How can a binder cover a patch of prolines and aromatic rings without stranding the polar groups scattered among them? Burying greasy surface is favorable, but a polar group shut away from water needs a new partner. That is the problem at this site on NrdH-redoxin from Bacillaceae, and the binder facing it is a nanobody.

The target sequence is: MEPVLFFTQPGCPPCAYAKNYFDEHNIPYTLKDIQKDAKAKKILMTKYDSYSTPTFVIGDQVIIGFNQERIMELLNIRD

The starting nanobody is: QVQLQESGGGLVQAGGSLRLSCAASGRSIKFYAIGWFRQAPGKEREFVATVYASEDSTVYADFVKGRFTLSRDNAKNMVYLQMNSLKPEDTAVYYCGASYAYGGLRRESEYAYWGQGTQVTVSS

Predicted complex (target, then binder):
Amino acid sequence: MEPVLFFTQPGCPPCAYAKNYFDEHNIPYTLKDIQKDAKAKKILMTKYDSYSTPTFVIGDQVIIGFNQERIMELLNIRD
Amino acid sequence: QVQLQESGGGLVQAGGSLRLSCAASGRSIKFYAIGWFRQAPGKEREFVATVYASEDSTVYADFVKGRFTLSRDNAKNMVYLQMNSLKPEDTAVYYCGASYAYGGLRRESEYAYWGQGTQVTVSS
């Protein structure tokens, strides 16, 4: 139920791993590629105070890096 | 679930060298960025250097100025910080941290897992 913003970029191994994980578990997300979308990069840096990918936004929580345990906790609690 | 343990600290005279080790267990470090931070008494943790999950990509804090070299050995699940030309102001507890992220990683808040630290003391 909580929408997931998934900030990514090309050549990011943990980004690829996280995407495969989400797809395998049928977790819906909105993908924002910060290399192709300069506006998304600016939002990541200014609104979410992150300079890294993957970065996930779930509700009011910003998760830097694929912290699988934390992400599952947030999604399971809300679902 | 990676656990980190630092070692290799000690007492050394100014101008000397030390090699710090960050040993990881629980998971392979090839999927993690591993960074070193240091904390002197009464100060906040300060970024020293990080090596990204993609091989051979490293960044250093400006104060390092070529004195420290960070390297990764994925087969041994180890990261090493070679510290040369040590100065008294390098005295601190050194921590290694791990992040499953790419890029950035100069800030303490970007690391999810930490070791317990190893003391480095540089005397004049």
């Amino acid at each position: 139920m909580e929408p997931v913003l998934f900030f990514t970029q090309p050549g990011c191994p943990p980004c690829a791993y996280a995407k495969n994980y989400f797809d395998e578990h049928n977790i819906p997300y909105t993908l924002k590629d910060i290399q192709k979308d300069a506006k998304a990069k600016k939002i990541l840096m200014t609104k979410y105070d992150s300079y890294s990918t993957p970065t996930f936004v779930i509700g009011d929580q910003v998760i830097i890096g694929f912290n699988q345990e934390r992400i599952m906790e947030l999604l399971n609690i809300r679902d | 679930q990676v656990q980190l343990q630092e070692s290799g600290g000690g007492l050394v005279q100014a101008g000397g060298s030390l090699r710090l080790s960050c040993a990881a267990s629980g998971r392979s470090i090839k999927f993690y960025a591993i960074g070193w931070f240091r904390q002197a008494p009464g100060k906040e943790r300060e970024f020293v250097a990080t090596v990204y999950a993609s091989e051979d990509s490293t960044v250093y804090a400006d104060f390092v100025k070529g004195r420290f070299t960070l390297s990764r050995d994925n087969a041994k699940n180890m990261v090493y910080l070679q510290m040369n030309s040590l100065k008294p102001e390098d005295t601190a507890v050194y921590y290694c941290g791990a992040s499953y992220a790419y890029g950035g990683l100069r800030r303490e808040s970007e690391y999810a897992y930490w070791g317990q630290g190893t003391q480095v003391t540089v005397s004049s």

All the structures and outcomes here are predicted by a model, and none has been measured. Residues are numbered sequentially along each chain, with no antibody scheme. Each round alters the current lead, meaning the best design so far, and is judged against it. The starting nanobody is the first lead, though it has no reliably modelled position on the target.

What happens if the binder's CDR3 loop trades a charge for a greasy side chain, with R to L at position 107? The substitution is expected to hurt. Neither version settles convincingly on the target, so there are no contacts to explain why.

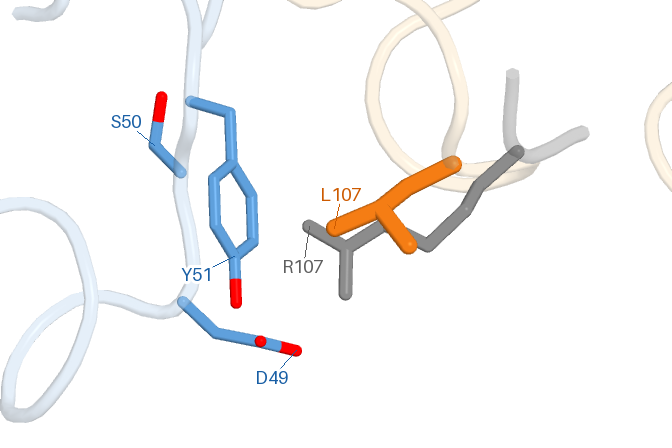
R to L at position 107 near target D49, S50 and Y51, with the old side chain gray, the new one orange and target residues blue. Each close-up shows one of several predicted models, with close polar atoms joined by dashes; a bond that most other predictions lack is treated as absent in the text.

How about removing just a hydroxyl, with Y to F at position 100 in CDR3? This is expected to hurt as well. The placement stays uncertain, so the loss cannot be traced to any hydrogen bond.

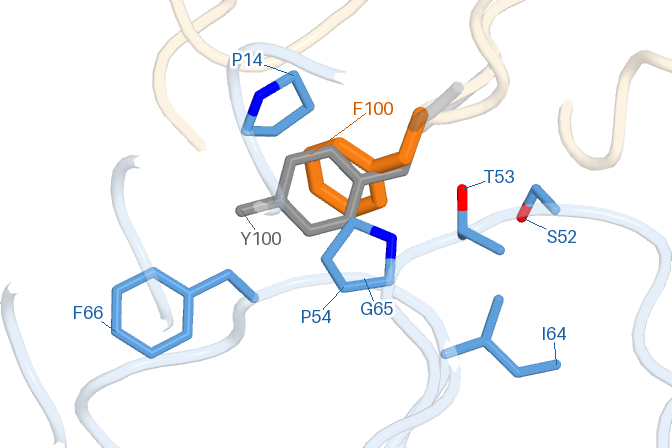
Y to F at position 100, the old binder overlaid on the new pose, with target residues including P14, I64 and F66.

What does a larger ring do, with Y to W at position 102 of the same loop? It is expected to hurt. Tryptophan offers more surface for packing, but no dependable binding arrangement emerges to show how it would be used.

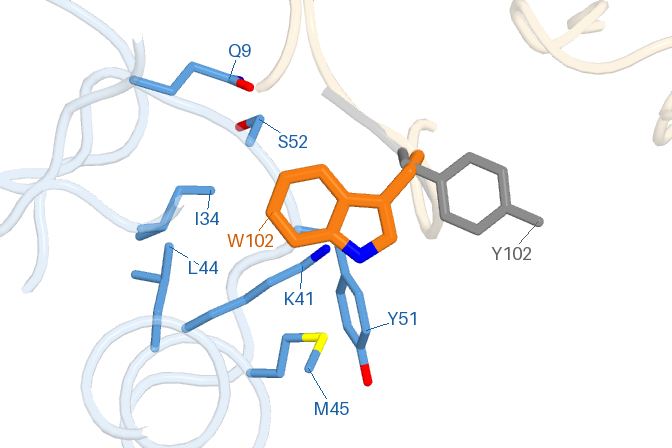
Y to W at position 102, the old binder overlaid on the new pose, with target residues including Q9, Y51 and S52.

Suppose flexible glycine gives way to a long, charged side chain: how does G to R at position 104 in CDR3 fare? The change is expected to hurt. The complex remains too uncertain to interpret, and the starting design is still the lead.

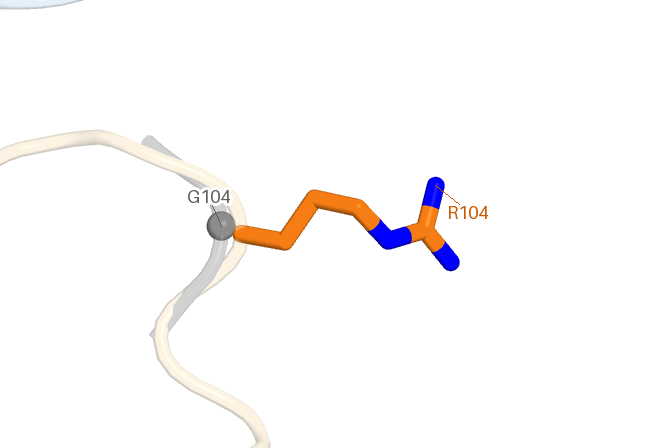
G to R at position 104, the old binder overlaid on the new pose, with no target residue near enough to draw.

And a branched hydrocarbon in that spot, G to I at position 104? This is expected to help greatly, and it becomes the current lead. The nanobody now takes a defined position, yet its I104 has no consistent contact with the target. Isoleucine may favor a useful loop shape in a way that glycine and arginine do not, but the contacts leave the gain unexplained.

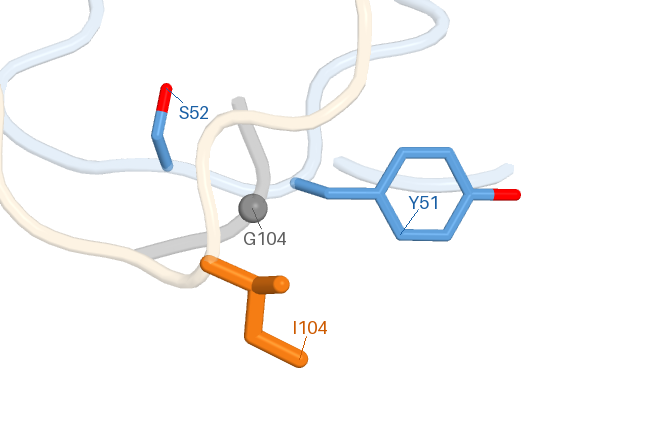
G to I at position 104, with target Y51 and S52.

What follows from two substitutions late in CDR3, S to G at position 109 and Y to D at position 113? Together they are expected to hurt. Position 109 grazes target I64 either way, while position 113 loses its faint contact with target N67. Binder Y102 gains packing against target P13, but the pair is dropped, and neither substitution can be blamed alone.

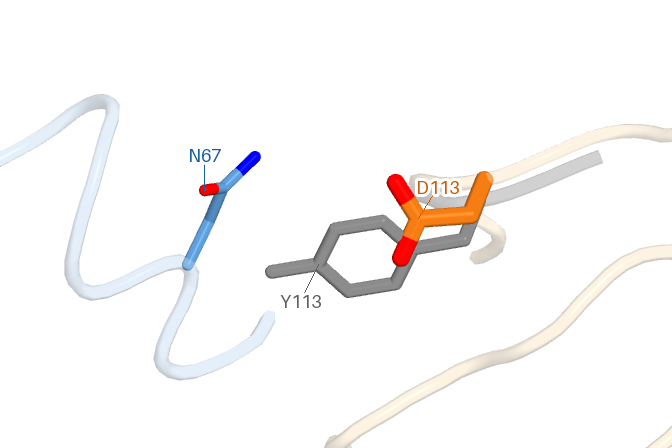
Y to D at position 113, with target N67.

How does a small amide compare with a ring, in Y to N at position 102? It is expected to hurt badly. In the current lead, the tyrosine rests against target Q9, C12 and P14, and its backbone hydrogen-bonds to the backbone of target T53. With asparagine, the model can no longer place the binder reliably. Any of these residues can offer that backbone bond, so the ring's packing probably helps hold the loop in place.

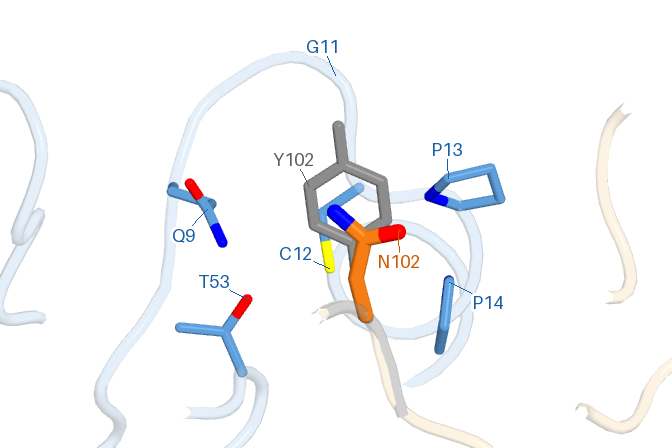
Y to N at position 102, with target residues including Q9, C12, P14 and T53.

Next door, what comes of G to D at position 103? This too is expected to hurt badly. The glycine only brushes target Y51 and S52, yet aspartate leaves the complex without a trustworthy pose. A residue with little contact can still matter, perhaps because the loop needs its small size or its freedom to bend.

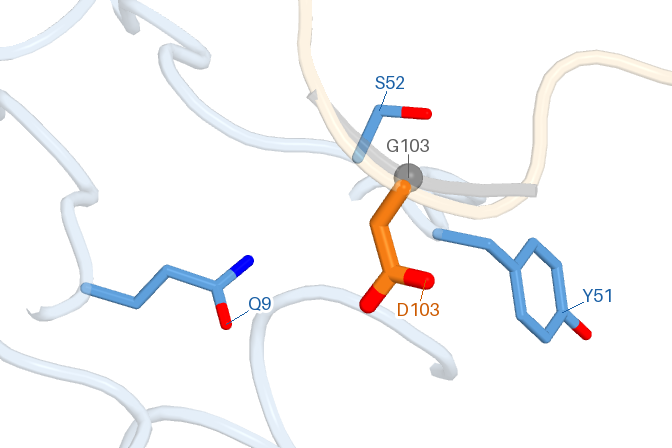
G to D at position 103, with target Q9, Y51 and S52.

What about S to I at position 99 together with Y to M at position 100, both in CDR3? The pair is expected to help greatly, and both substitutions enter the current lead. The serine had no lasting contact, whereas isoleucine lies against target G65, where the lack of a side chain lets a hydrocarbon approach the backbone. Methionine keeps the tyrosine's packing on target P14, Y17 and F66, along with the backbone hydrogen bond to F66.

The rest of the interface shifts too. Binder F31 gains target P13 and Y17, and binder S54 reaches P13. Meanwhile binder Y102 leaves target C12, and binder E110 loses its hydrogen bond to target S52 and its packing on I64. A better hydrophobic fit is a plausible reason for the gain, though the credit cannot be divided between the substitutions.

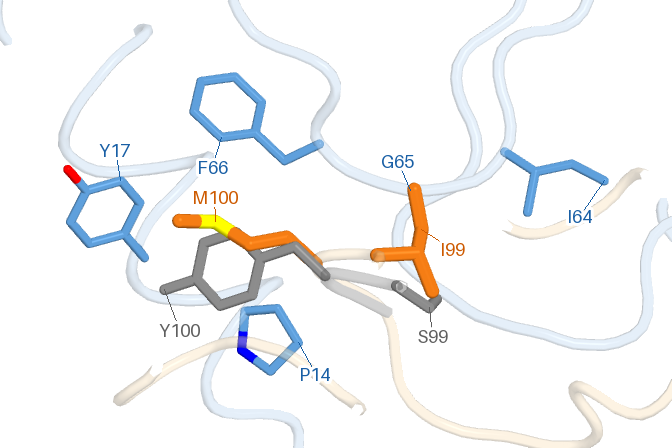
S to I at position 99 and Y to M at position 100, with target P14, Y17, I64, G65 and F66.

How do polar side chains fare here, with M to E at position 100 and Y to T at position 102? The combination is expected to hurt. Both backbone hydrogen bonds survive, but glutamate loses target P14, which binder F31 picks up, and threonine touches target C12 instead of Q9. A charge beside target Y17 and F66 may be costly, as may the missing ring, and this round cannot separate the two.

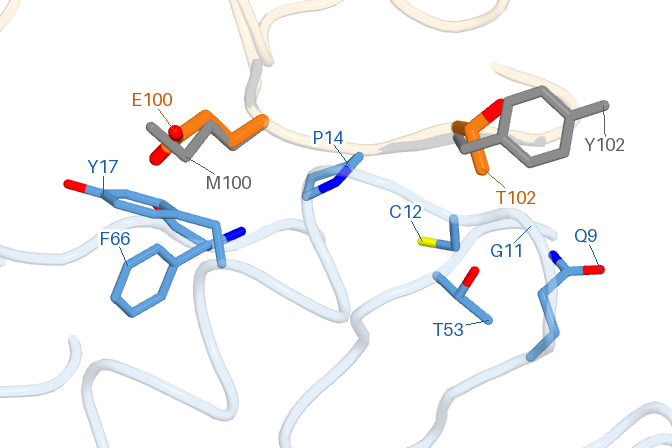
M to E at position 100 and Y to T at position 102, with target residues including Q9, C12, P14, Y17 and F66.

What if a side chain is removed outright, with R to G at position 107? This is expected to hurt severely. The arginine forms a salt bridge with target D49, hydrogen-bonds to that residue's backbone and packs against target Y51. Glycine does none of this, and contact with target P13 also passes from binder S54 to A53. Arginine seems to suit this spot by offering a charged tip to the acid and a long stem to the ring.

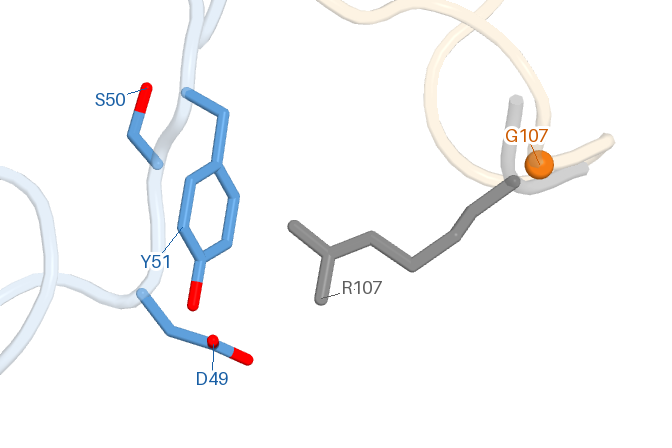
R to G at position 107, with target D49, S50 and Y51.

Over in CDR1, what is the effect of reversing a charge, with K to D at position 30? It is expected to make little difference, and the lead keeps its lysine. Neither side chain stays in touch with the target, which probably explains the indifference.

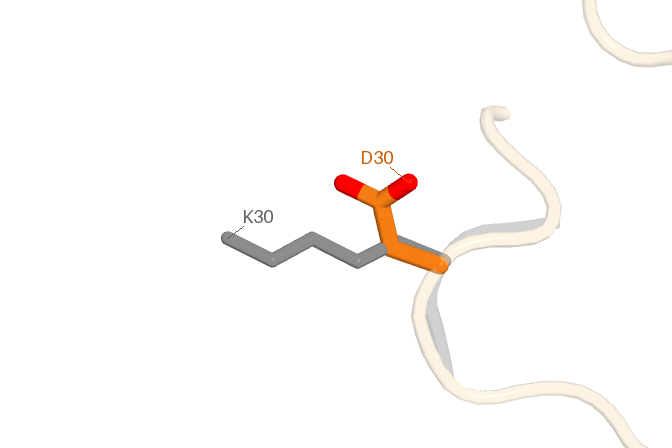
K to D at position 30, with no target residue within drawing range.

How does a rigid ring compare with a flexible chain, in M to F at position 100? The substitution is expected to hurt. Phenylalanine meets the same target residues, P14, Y17 and F66, and keeps the backbone bond, while binder Y102 even gains target C12 and P14. The contacts do not account for the decline, though methionine may mold itself to this surface more easily.

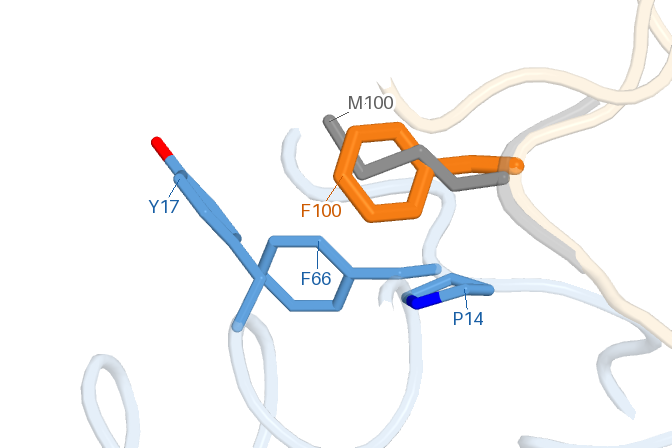
M to F at position 100, with target P14, Y17 and F66.

What does an added hydroxyl do in CDR1, with F to Y at position 31? The expected effect is roughly neutral, so phenylalanine stays. Both rings sit against target P13 and Y17, suggesting that the ring does the work and the hydroxyl is simply tolerated.

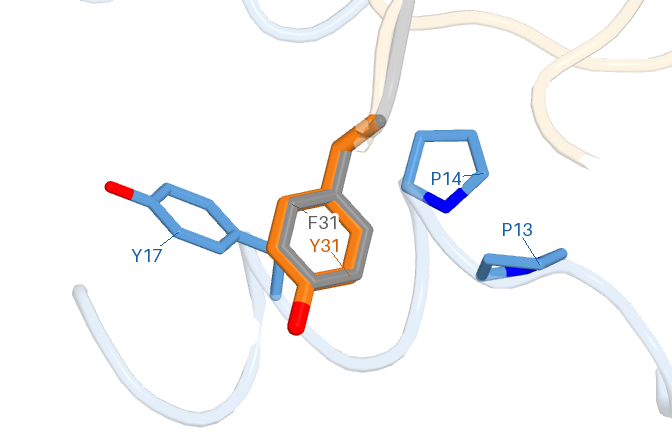
F to Y at position 31, with target P13, P14 and Y17.

What about a long, positive side chain, with Y to R at position 102? It is expected to hurt a great deal. The tyrosine packs against target Q9 and makes its backbone bond to T53, whereas the arginine variant has no dependable pose. As with asparagine, a polar replacement seems a poor match for this uncharged part of the target.

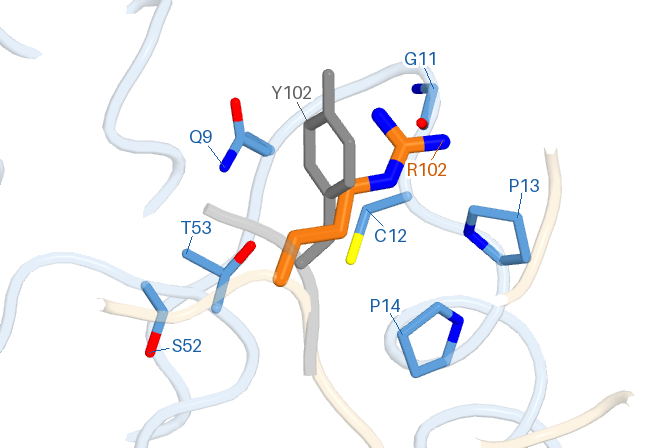
Y to R at position 102, the variant overlaid on the earlier design's pose, with target residues including Q9, C12 and T53.

How much does one methyl group matter, in G to A at position 103? It is expected to hurt badly. Alanine packs against target S52, which glycine only skims, and binder Y102 regains target C12. Further along the loop, however, I104 loses a backbone hydrogen bond to target Y51, L105 comes away from target S52, and R107 loses its bond to the backbone of target D49. Even a methyl appears to push this stretch out of alignment, which would also fit the aspartate result.

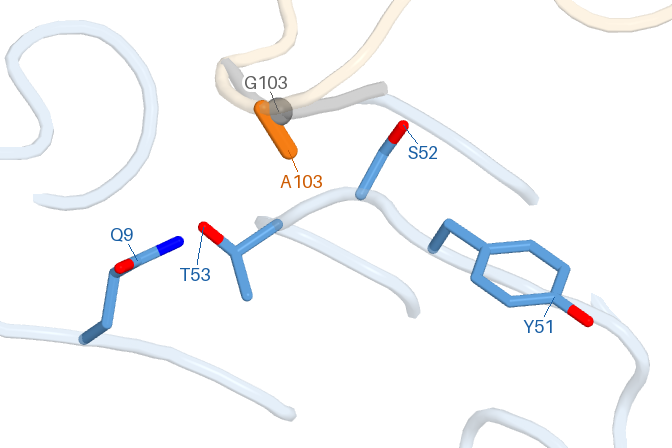
G to A at position 103, with target Q9, Y51, S52 and T53.

Near the end of CDR3, what comes of A to D at position 112? This is expected to help, and it joins the current lead. Alanine hardly reaches target N67, while aspartate packs against it. Binder A53 also gains target P13, and binder Y102 gains target C12. A carboxylate is a reasonable neighbor for an amide, but no hydrogen bond between them is modelled, so the benefit may come from a closer overall fit.

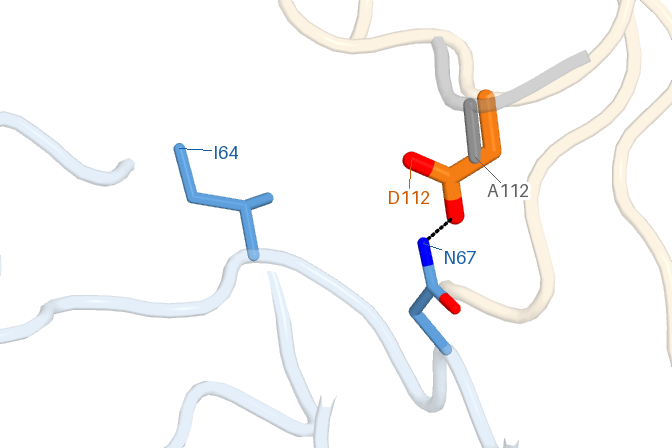
A to D at position 112, with target I64 and N67.

What happens when neighbors grow together, with Y to W at position 102 and G to V at position 103? The pair is expected to hurt severely. Tryptophan keeps the tyrosine's contacts and spreads onto target G11, P13 and P14. The backbones of binder V103 and I104 bond to target S52, and binder Q1 gains a hydrogen bond to target E69.

Against this, binder I104 loses its backbone bond to target Y51, and binder R27 loses a salt bridge with E69. The Y51 bond also vanished with alanine at position 103, which casts suspicion on valine, but tryptophan was unfavorable alone in the starting design and may share the blame.

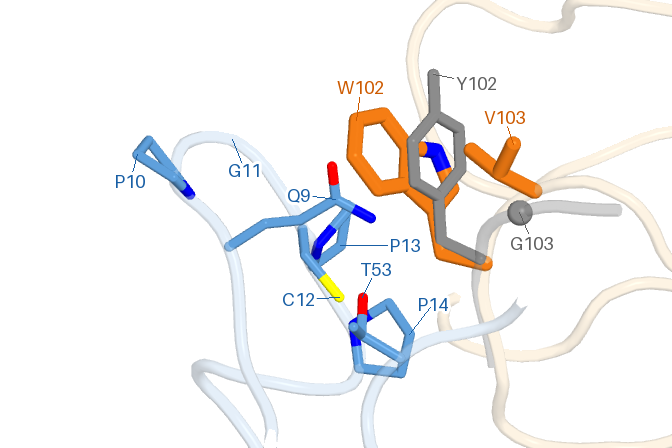
Y to W at position 102 and G to V at position 103, with target residues including Q9, G11, C12, P13 and P14.

And how do I to V at position 99 and G to S at position 103 fare together? They are expected to hurt badly. The shorter valine only grazes target I64 and G65, where isoleucine packs against both. Serine lightly touches target Q9, Y51 and S52, and binder I104 again loses its backbone bond to Y51. Both looser packing and a disturbed loop could contribute.

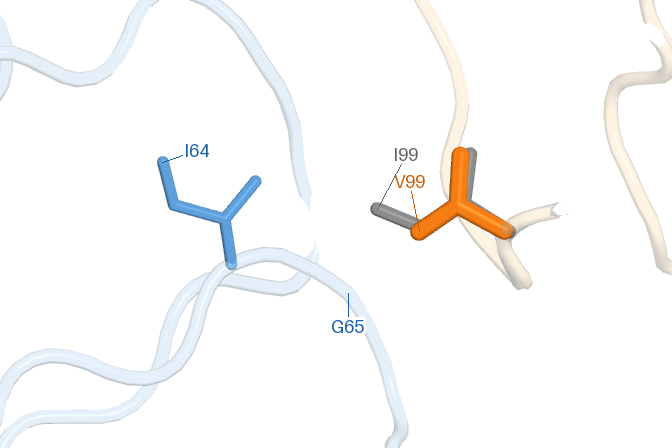
I to V at position 99, with target I64 and G65.

The best design overall carries S to I at position 99, Y to M at position 100, G to I at position 104 and A to D at position 112. It is predicted to be far better than the start, with a confidently modelled interface.

Its sequence is: QVQLQESGGGLVQAGGSLRLSCAASGRSIKFYAIGWFRQAPGKEREFVATVYASEDSTVYADFVKGRFTLSRDNAKNMVYLQMNSLKPEDTAVYYCGAIMAYGILRRESEYDYWGQGTQVTVSS

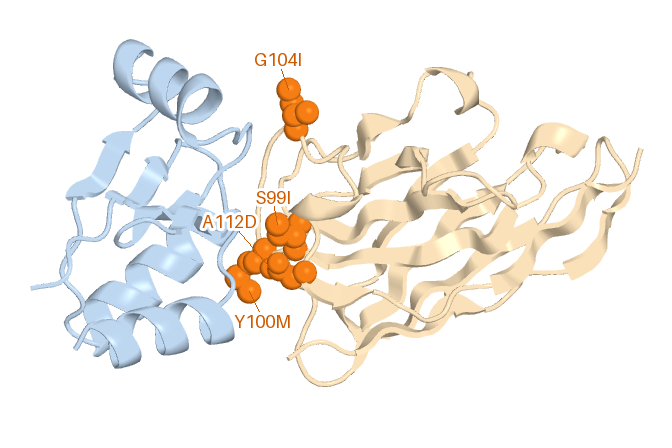
The whole final complex, with the target pale blue, the binder pale orange and the side chains that differ from the start as orange spheres.

So what does this target want? The predictions favor a CDR3 whose backbone hydrogen-bonds to the target's backbone, through binder M100 to target F66, Y102 to T53 and I104 to Y51. Around these bonds they favor well-fitted, uncharged side chains: isoleucine at 99 against target I64 and G65, methionine at 100 against P14, Y17 and F66, tyrosine at 102 against Q9 and C12, and isoleucine at 104 against Y51. Binder L105 covers target S52, and either phenylalanine or tyrosine at 31 covers target P13 and Y17.

Charged and polar partners complete the modelled interface. The predictions favor arginine at 107 for target D49 and aspartate at 112 beside target N67, while binder Q1, R27 and Y113 engage target E69.

They argue against any of the tested side chains in place of glycine at 103, against small polar or charged replacements at 102, and against stripping away the arginine at 107. Extra bulk is no sure gain either: phenylalanine at 100 and tryptophan at 102 both fare worse, and added contact seems to count for little when it disturbs the loop's backbone pairing.